# Side-chain replacements in a minibinder against an Enterobacterales ATP-binding protein

Target sequence: MSYRHYDSQGWLMRICLPASLSSLHALHEKLLQFIQPLQIDSSSGYAMELALNEAFINIVKHGVNYDATQNITIVMHYSNNQLAVTLQDKGKPIPAKFLQNKSGLSHMPELLAPDSWPENGMGLMMMFNAVDDISYQIKGGINYLSLIKKIEEKT

Starting binder sequence: HPKTLLEVFYDVTDILFSLLEQIKDEKVIDEFMKEIQDVFILQQKLKERKDLTAEEKAKKIKEFGNKIIEKYEKYLKENA

A model of the two together, with the target as the first chain:
Amino acid sequence: MSYRHYDSQGWLMRICLPASLSSLHALHEKLLQFIQPLQIDSSSGYAMELALNEAFINIVKHGVNYDATQNITIVMHYSNNQLAVTLQDKGKPIPAKFLQNKSGLSHMPELLAPDSWPENGMGLMMMFNAVDDISYQIKGGINYLSLIKKIEEKT
Amino acid sequence: HPKTLLEVFYDVTDILFSLLEQIKDEKVIDEFMKEIQDVFILQQKLKERKDLTAEEKAKKIKEFGNKIIEKYEKYLKENA
């Protein structure tokens, strides 16, 4: 199910996708549909897509362990020169230690162990480095991961 | 432990999207989406308000969101 709105104050889109790597194609198309009318710089668009793909892949692989009967909800919002994308899932949360310090993930080789979550920390590091702010909230069994990119004003 | 601005924001928007999923009239859906967007815009602005406490920010989101929730709860009851 997909909902979309645009007016002079901003844009809002909500989609729900199966928790499957095959959903990455639809995620790409929906992100492009959302950002293309905004006429933002291409580097900011690519950065958000990189972060969004890494976040989605991590949820599929580590949050729900490839259970495609689960869904991932994606909410995209643009207003006041900020592009925000929130992913919602009911899987295993990202451990708090991986969210506290962007540089800390590069020094945690135990993240590569077969049973550790996430399987490798490189994807999370790419996500942290691509965007300007990340927030993470767990509420009522739902994980909310928000990726925020600040967009420079155009004249 | 009091709820943060972000927890209250998700409480409100989860309810709003749950109500939205129950509406079939496309014109009403479009109007409702505009009002949900106003909650997102308010939350962004409140994050930047250094003159407000976290509790004041959460209260403003809750009050604004509850008015919208009540409006569409009434709509659904009258159009059941």

The target was an ATP-binding protein from Enterobacterales, and the site lay mainly on its β-strands. Helix 1 of the 80-residue binder ran from target Gln137, Lys139 and Tyr144 toward Arg14 and Tyr3, while helix 2 crossed target His5, Leu12, Val75 and His77. All structures and outcomes were computed rather than measured. Each variant was built on the running best, which changed only when a replacement improved it.

## F40H

Binder Phe40, in helix 2, rested against target Leu12, Val75 and His77. With histidine there, the binder was predicted to be a far looser partner. No reliable binding arrangement emerged, perhaps because a smaller, polar ring covered this largely hydrophobic patch poorly.

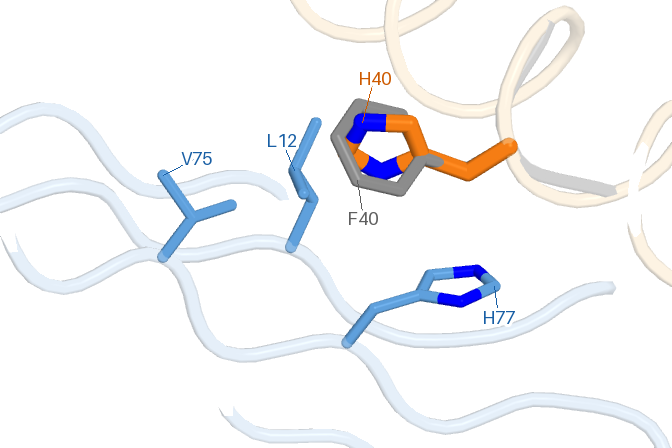
F40H overlaid on the earlier pose, with the old side chain gray, the new one orange, and target Leu12, Val75 and His77 blue. Throughout, dashed lines are the polar contacts of just the one model drawn; the text goes by what most predictions agree on, which may be fewer bonds.

## E21M

Binder Glu21, in helix 1, formed a salt bridge with target Arg14. The modelled grip of the methionine variant loosened greatly. Its placement was uncertain, but a neutral side chain could not preserve the charge pairing, a likely cause.

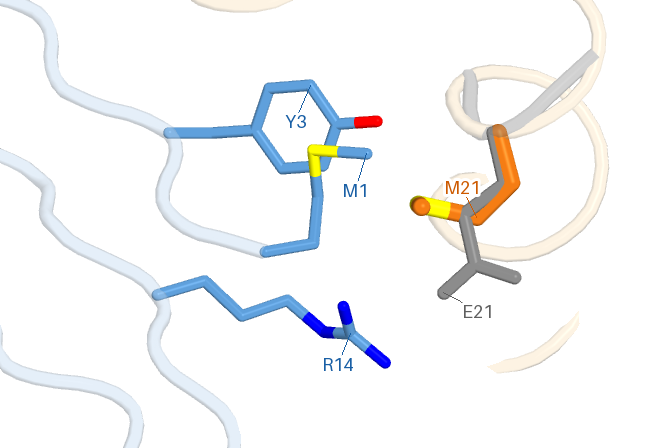
E21M overlaid on the earlier pose, near target Met1, Tyr3 and Arg14.

## Q37L

Binder Gln37, in helix 2, hydrogen-bonded to target His5, Asp7 and the Gly10 backbone, and touched Leu12. Introducing leucine was predicted to make binding tighter, and Q37L became the running best.

Leu37 gave up the hydrogen bonds but stayed against target Gly10 and Leu12. Elsewhere, binder Lys34 gained a salt bridge to target Asp7, binder Glu21 reached target Tyr3, and binder Gln44 hydrogen-bonded to the target Ser79 backbone. Leucine may have fitted this spot without the cost of burying an amide, while freeing target Asp7 for another partner.

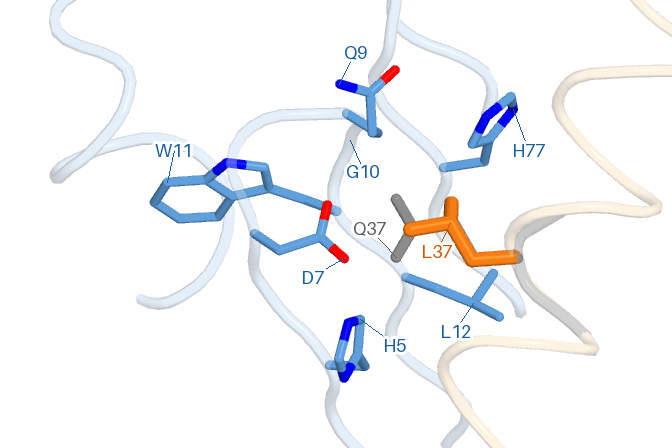
Q37L among target His5, Asp7, Gly10 and Leu12.

## F40H on the Q37L background

Histidine again replaced binder Phe40, which still lay on target Leu12, Val75 and His77. The target was predicted to find this variant a much looser partner. No dependable complex was obtained, suggesting that binder Leu37 could not compensate for the missing phenyl ring.

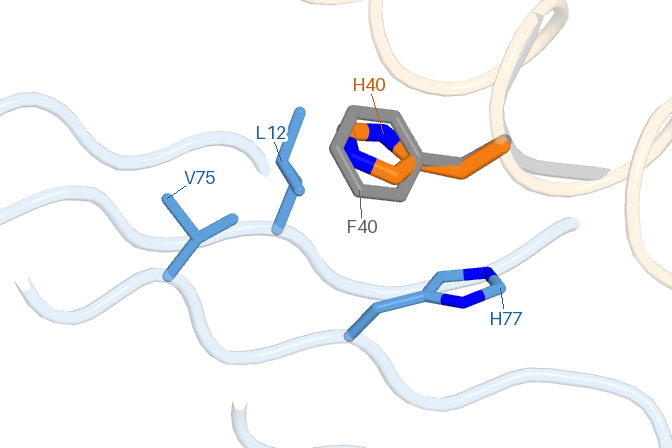
F40H superimposed on the earlier pose, beside target Leu12, Val75 and His77.

## L20A

Binder Leu20, in helix 1, leaned on target Tyr3. With alanine there, the computed grip loosened. Ala20 made no lasting contact, and binder Glu21, Met33 and Lys34 lost target Tyr3, His5 and Asp7, respectively. Leucine's particular fit probably steadied this end of the interface.

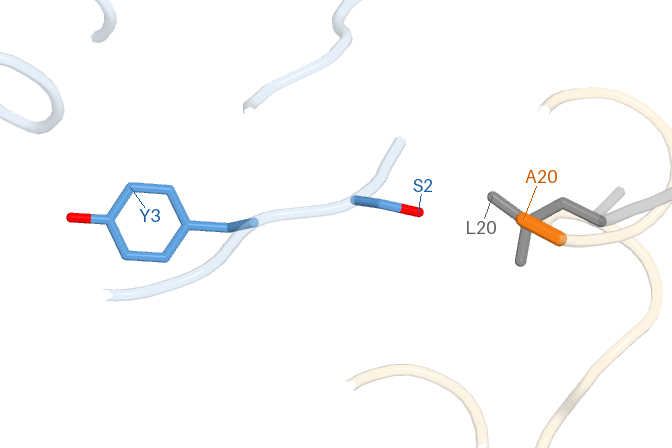
L20A beside target Ser2 and Tyr3.

## F40M

Methionine replaced binder Phe40 over target Leu12, Val75 and His77. Predicted binding became much weaker, with no well-defined complex. Since methionine is hydrophobic and histidine aromatic, the patch seemed to need both properties in a broad, nonpolar ring.

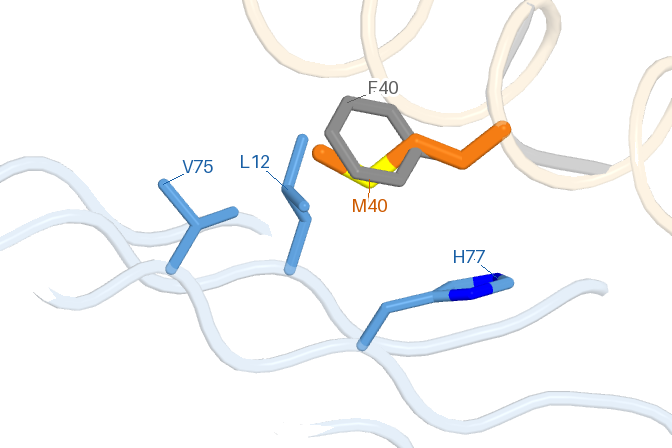
F40M overlaid on the earlier pose, facing target Leu12, Val75 and His77.

## K47L

Binder Lys47, in helix 2, only grazed target Ile148. With leucine engineered in, the binder was expected to be a far looser partner. It could not be placed reliably, a result that so marginal a contact did not explain.

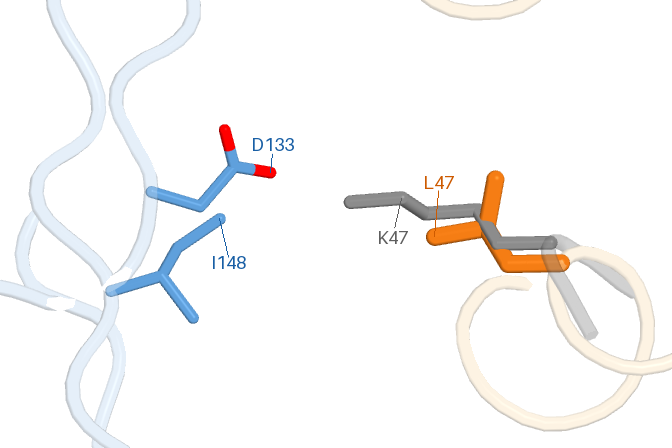
K47L overlaid on the earlier pose, near target Asp133 and Ile148.

## F32T

Binder Phe32, in helix 2, had no persistent contact with the target. The modelled grip of the threonine variant tightened, making Q37L+F32T the running best. Thr32 also stayed off the target, but binder Asp30 gained a hydrogen bond to target His5. The benefit was presumably indirect, with the smaller side chain perhaps letting helix 2 settle differently.

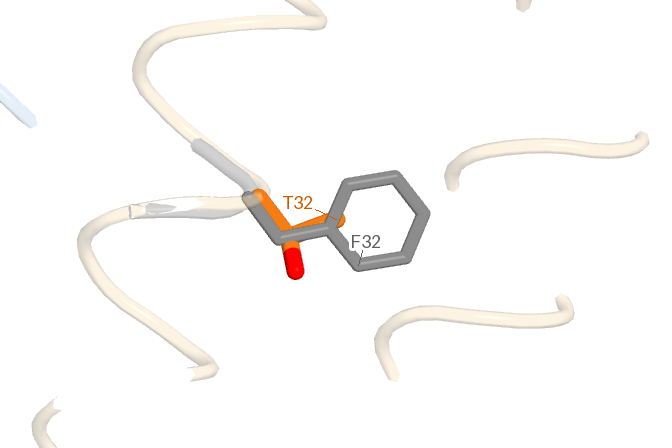
F32T, with no target residue close enough to draw.

## L37F

Binder Leu37 sat against target Gly10 and Leu12. Substituting phenylalanine was predicted to weaken binding greatly, and no trustworthy arrangement emerged. Packing against glycine brings a side chain close to the target backbone, which may have left too little room for a ring.

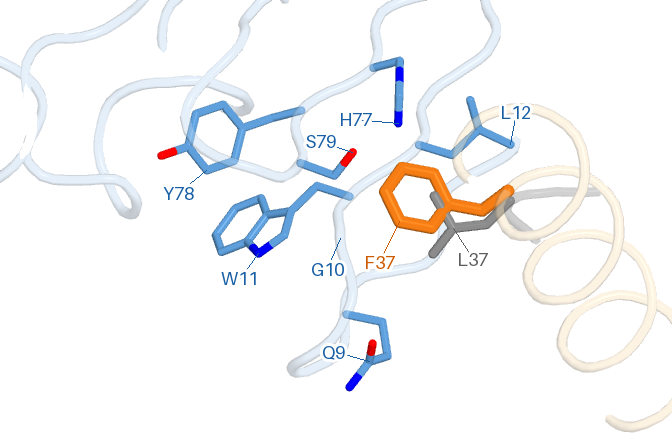
L37F superimposed on the earlier pose, near target Gly10, Trp11, Leu12 and His77.

## L6Q

Binder Leu6, in helix 1, touched target Gln137. Glutamine there made the binder a much looser predicted partner, with no settled position. Although an amide could in principle hydrogen-bond to that neighbour, leucine's nonpolar packing apparently mattered more.

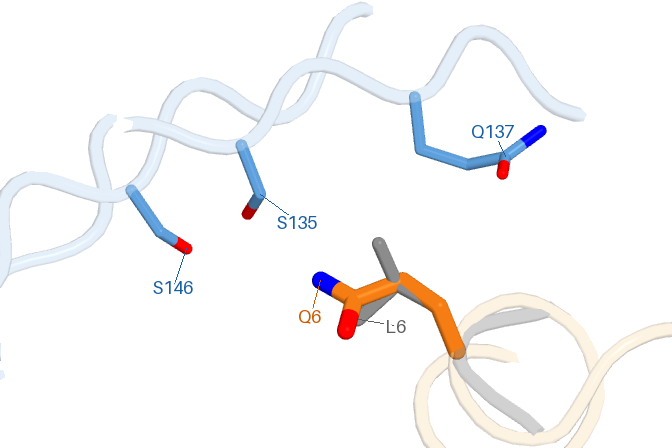
L6Q overlaid on the earlier pose, near target Ser135, Gln137 and Ser146.

## Y10G

Binder Tyr10, in helix 1, nestled among target Thr86, Gln137, Lys139 and Tyr144 and hydrogen-bonded to Ser146. The computed grip of the glycine variant loosened sharply, leaving its placement unresolved. Losing both ring and hydroxyl was the likely cause, and glycine may also have destabilized the helix.

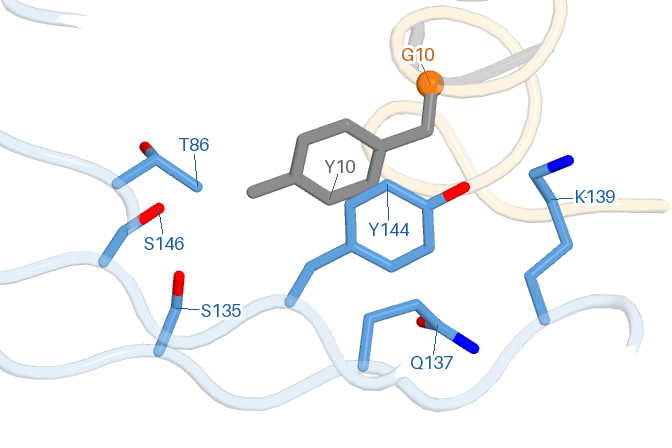
Y10G overlaid on the earlier pose, among target Thr86, Gln137, Lys139, Tyr144 and Ser146.

## M33I

Binder Met33, in helix 2, stretched across target Tyr3, Arg4, His5 and Leu12. Introducing isoleucine was expected to make binding far weaker. No reliable complex resulted, possibly because a shorter, β-branched side chain could not follow the strand surface as flexible methionine did.

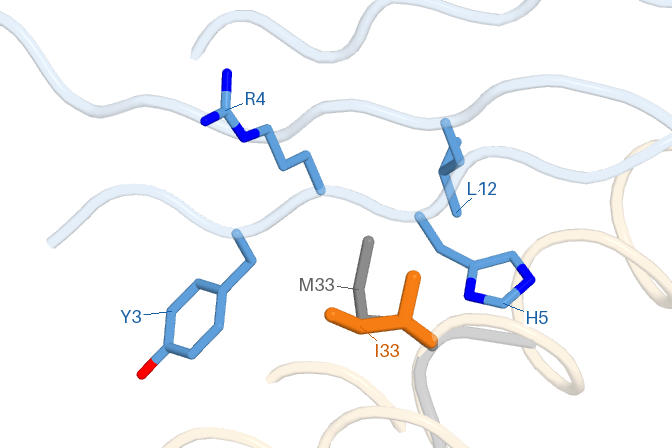
M33I overlaid on the earlier pose, facing target Tyr3, Arg4, His5 and Leu12.

## K45Y

Binder Lys45, in helix 2, brushed Asn80 in a target loop. With tyrosine there, the target was predicted to find the binder a looser partner. Tyr45 held no stable contact, although binder Lys47 gained a salt bridge to target Asp133. These contacts left the decline unexplained.

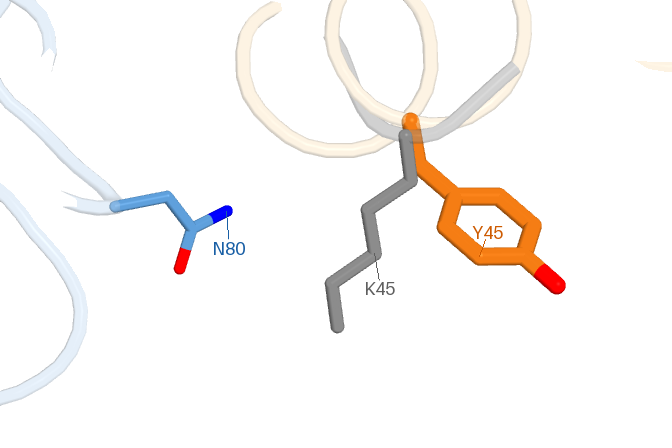
K45Y beside target Asn80.

## L37I

Binder Leu37, on target Gly10 and Leu12, was exchanged for its isomer isoleucine. The modelled grip loosened greatly.

Ile37 kept those neighbours and added target Tyr6 and Trp11, and new contacts elsewhere included a salt bridge from binder Lys47 to target Asp133. However, binder Glu21 and Ile29 left target Tyr3, and binder Asp30 lost target His5. Branching next to the backbone may have shifted the helix, at a cost the new contacts did not repay.

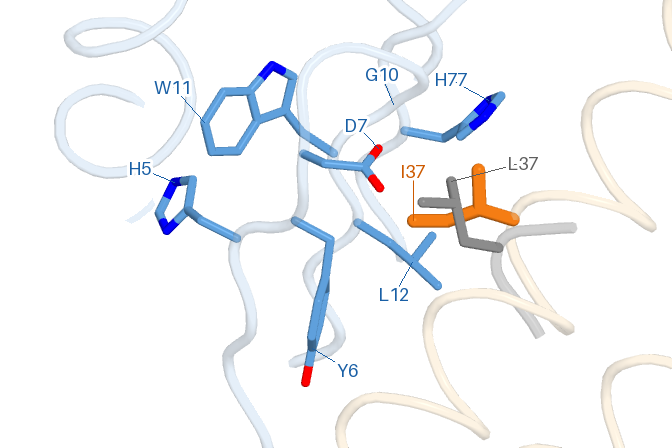
L37I among target Tyr6, Gly10, Trp11 and Leu12.

## D14H

Binder Asp14, in helix 1, formed a salt bridge with target Lys139 and a hydrogen bond with target Tyr144. Histidine was predicted to make binding much weaker, and the complex was poorly defined. A bulkier, mostly neutral ring probably could not stand in for the carboxylate.

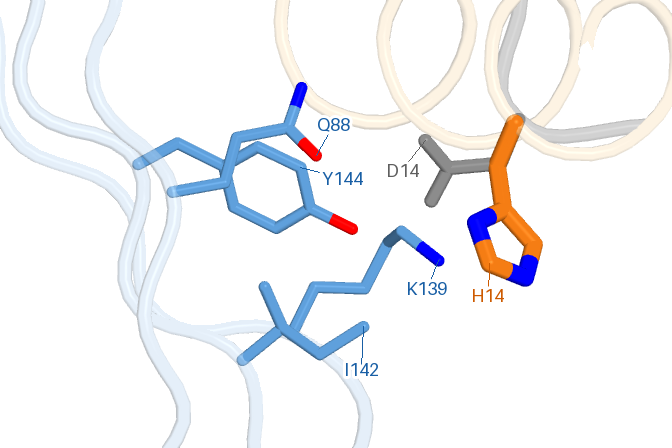
D14H superimposed on the earlier pose, near target Gln88, Lys139 and Tyr144.

## L20F

Phenylalanine replaced binder Leu20 against target Tyr3. The result was a far looser predicted partner. Phe20 still touched that tyrosine, but binder Ile29 no longer did, and binder Asp30 lost its bond to target His5. Taken with L20A, this suggested a space sized for leucine.

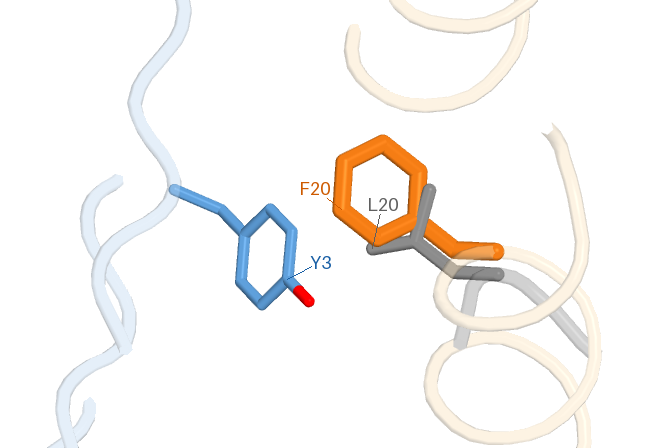
L20F beside target Tyr3.

## I36F

Binder Ile36, in helix 2, lay against target Leu12. The computed grip of the phenylalanine variant loosened severely, and no convincing placement was found. The ring may have crowded binder Met33, Leu37 and Phe40, which shared the same target leucine.

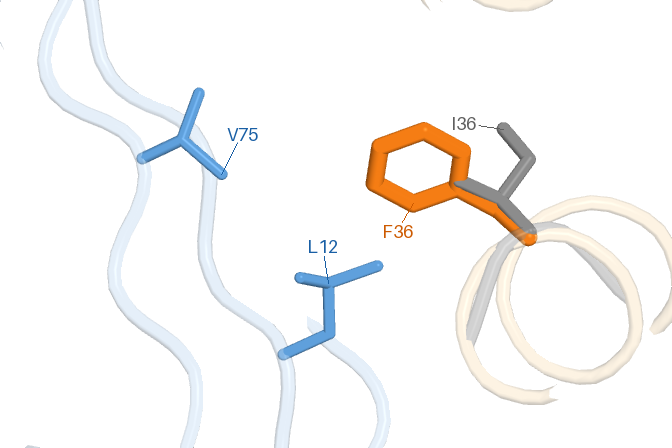
I36F overlaid on the earlier pose, near target Leu12 and Val75.

## M33V

Valine replaced binder Met33 over target Tyr3, Arg4, His5 and Leu12. Binding was expected to become far weaker, and the arrangement was uncertain. As with isoleucine, a short, branched side chain probably lacked the necessary reach.

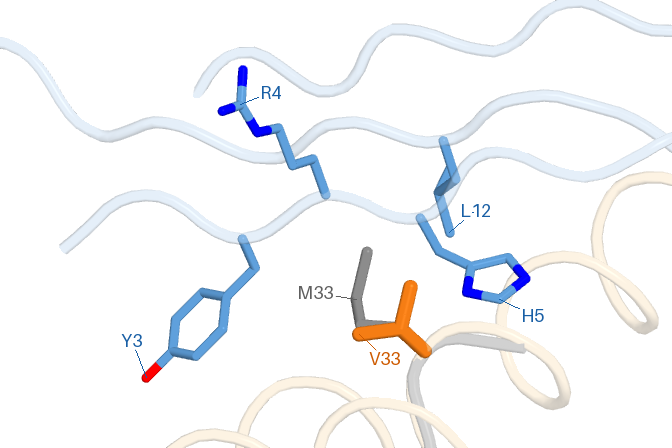
M33V superimposed on the earlier pose, facing target Tyr3, Arg4, His5 and Leu12.

## Y10F

Phenylalanine removed only the hydroxyl of binder Tyr10, the residue hydrogen-bonded to target Ser146. The target was predicted to find this variant a much looser partner. Phe10 retained target Thr86, Gln137 and Tyr144 but lost Ser146 and Lys139, and binder Lys34 lost its salt bridge to target Asp7. The ring alone therefore appeared insufficient.

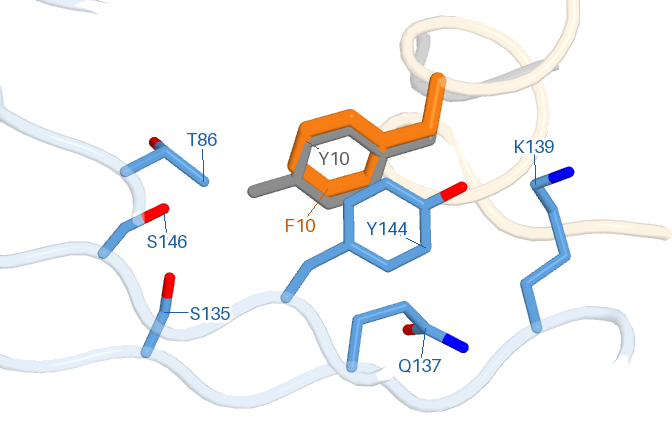
Y10F among target Thr86, Gln137, Lys139, Tyr144 and Ser146.

## Q37L+F32T and the preferences of the target

The overall best design was Q37L+F32T, predicted to bind far better than the start.

Final binder sequence: HPKTLLEVFYDVTDILFSLLEQIKDEKVIDETMKEILDVFILQQKLKERKDLTAEEKAKKIKEFGNKIIEKYEKYLKENA

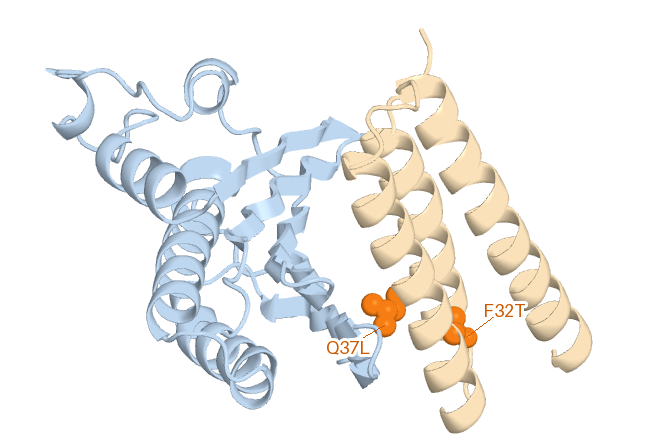
The final complex, with the target pale blue, the binder pale orange and the Q37L+F32T side chains as orange spheres.

On binder helix 2, the predictions favored closely fitted hydrophobic side chains around target Leu12: flexible Met33, Ile36, Leu37 and aromatic Phe40. Beside them, binder Asp30 and Lys34 paired with target His5 and Asp7, and threonine was preferred to phenylalanine at position 32, off the interface.

On binder helix 1, they favored Tyr10 with its hydroxyl for target Ser146, acidic residues at 14 and 21 for target Lys139 and Arg14, and leucines at 6 and 20 against target Gln137 and Tyr3.

They disfavored phenylalanine at binder positions 20, 36 and 37, β-branching at 33 and 37, truncation at 10 and 20, loss of the paired acids, and the hydrophobic replacements tried at peripheral Lys45 and Lys47. Matching side-chain shape and charge appeared to matter more than adding bulk or contacts.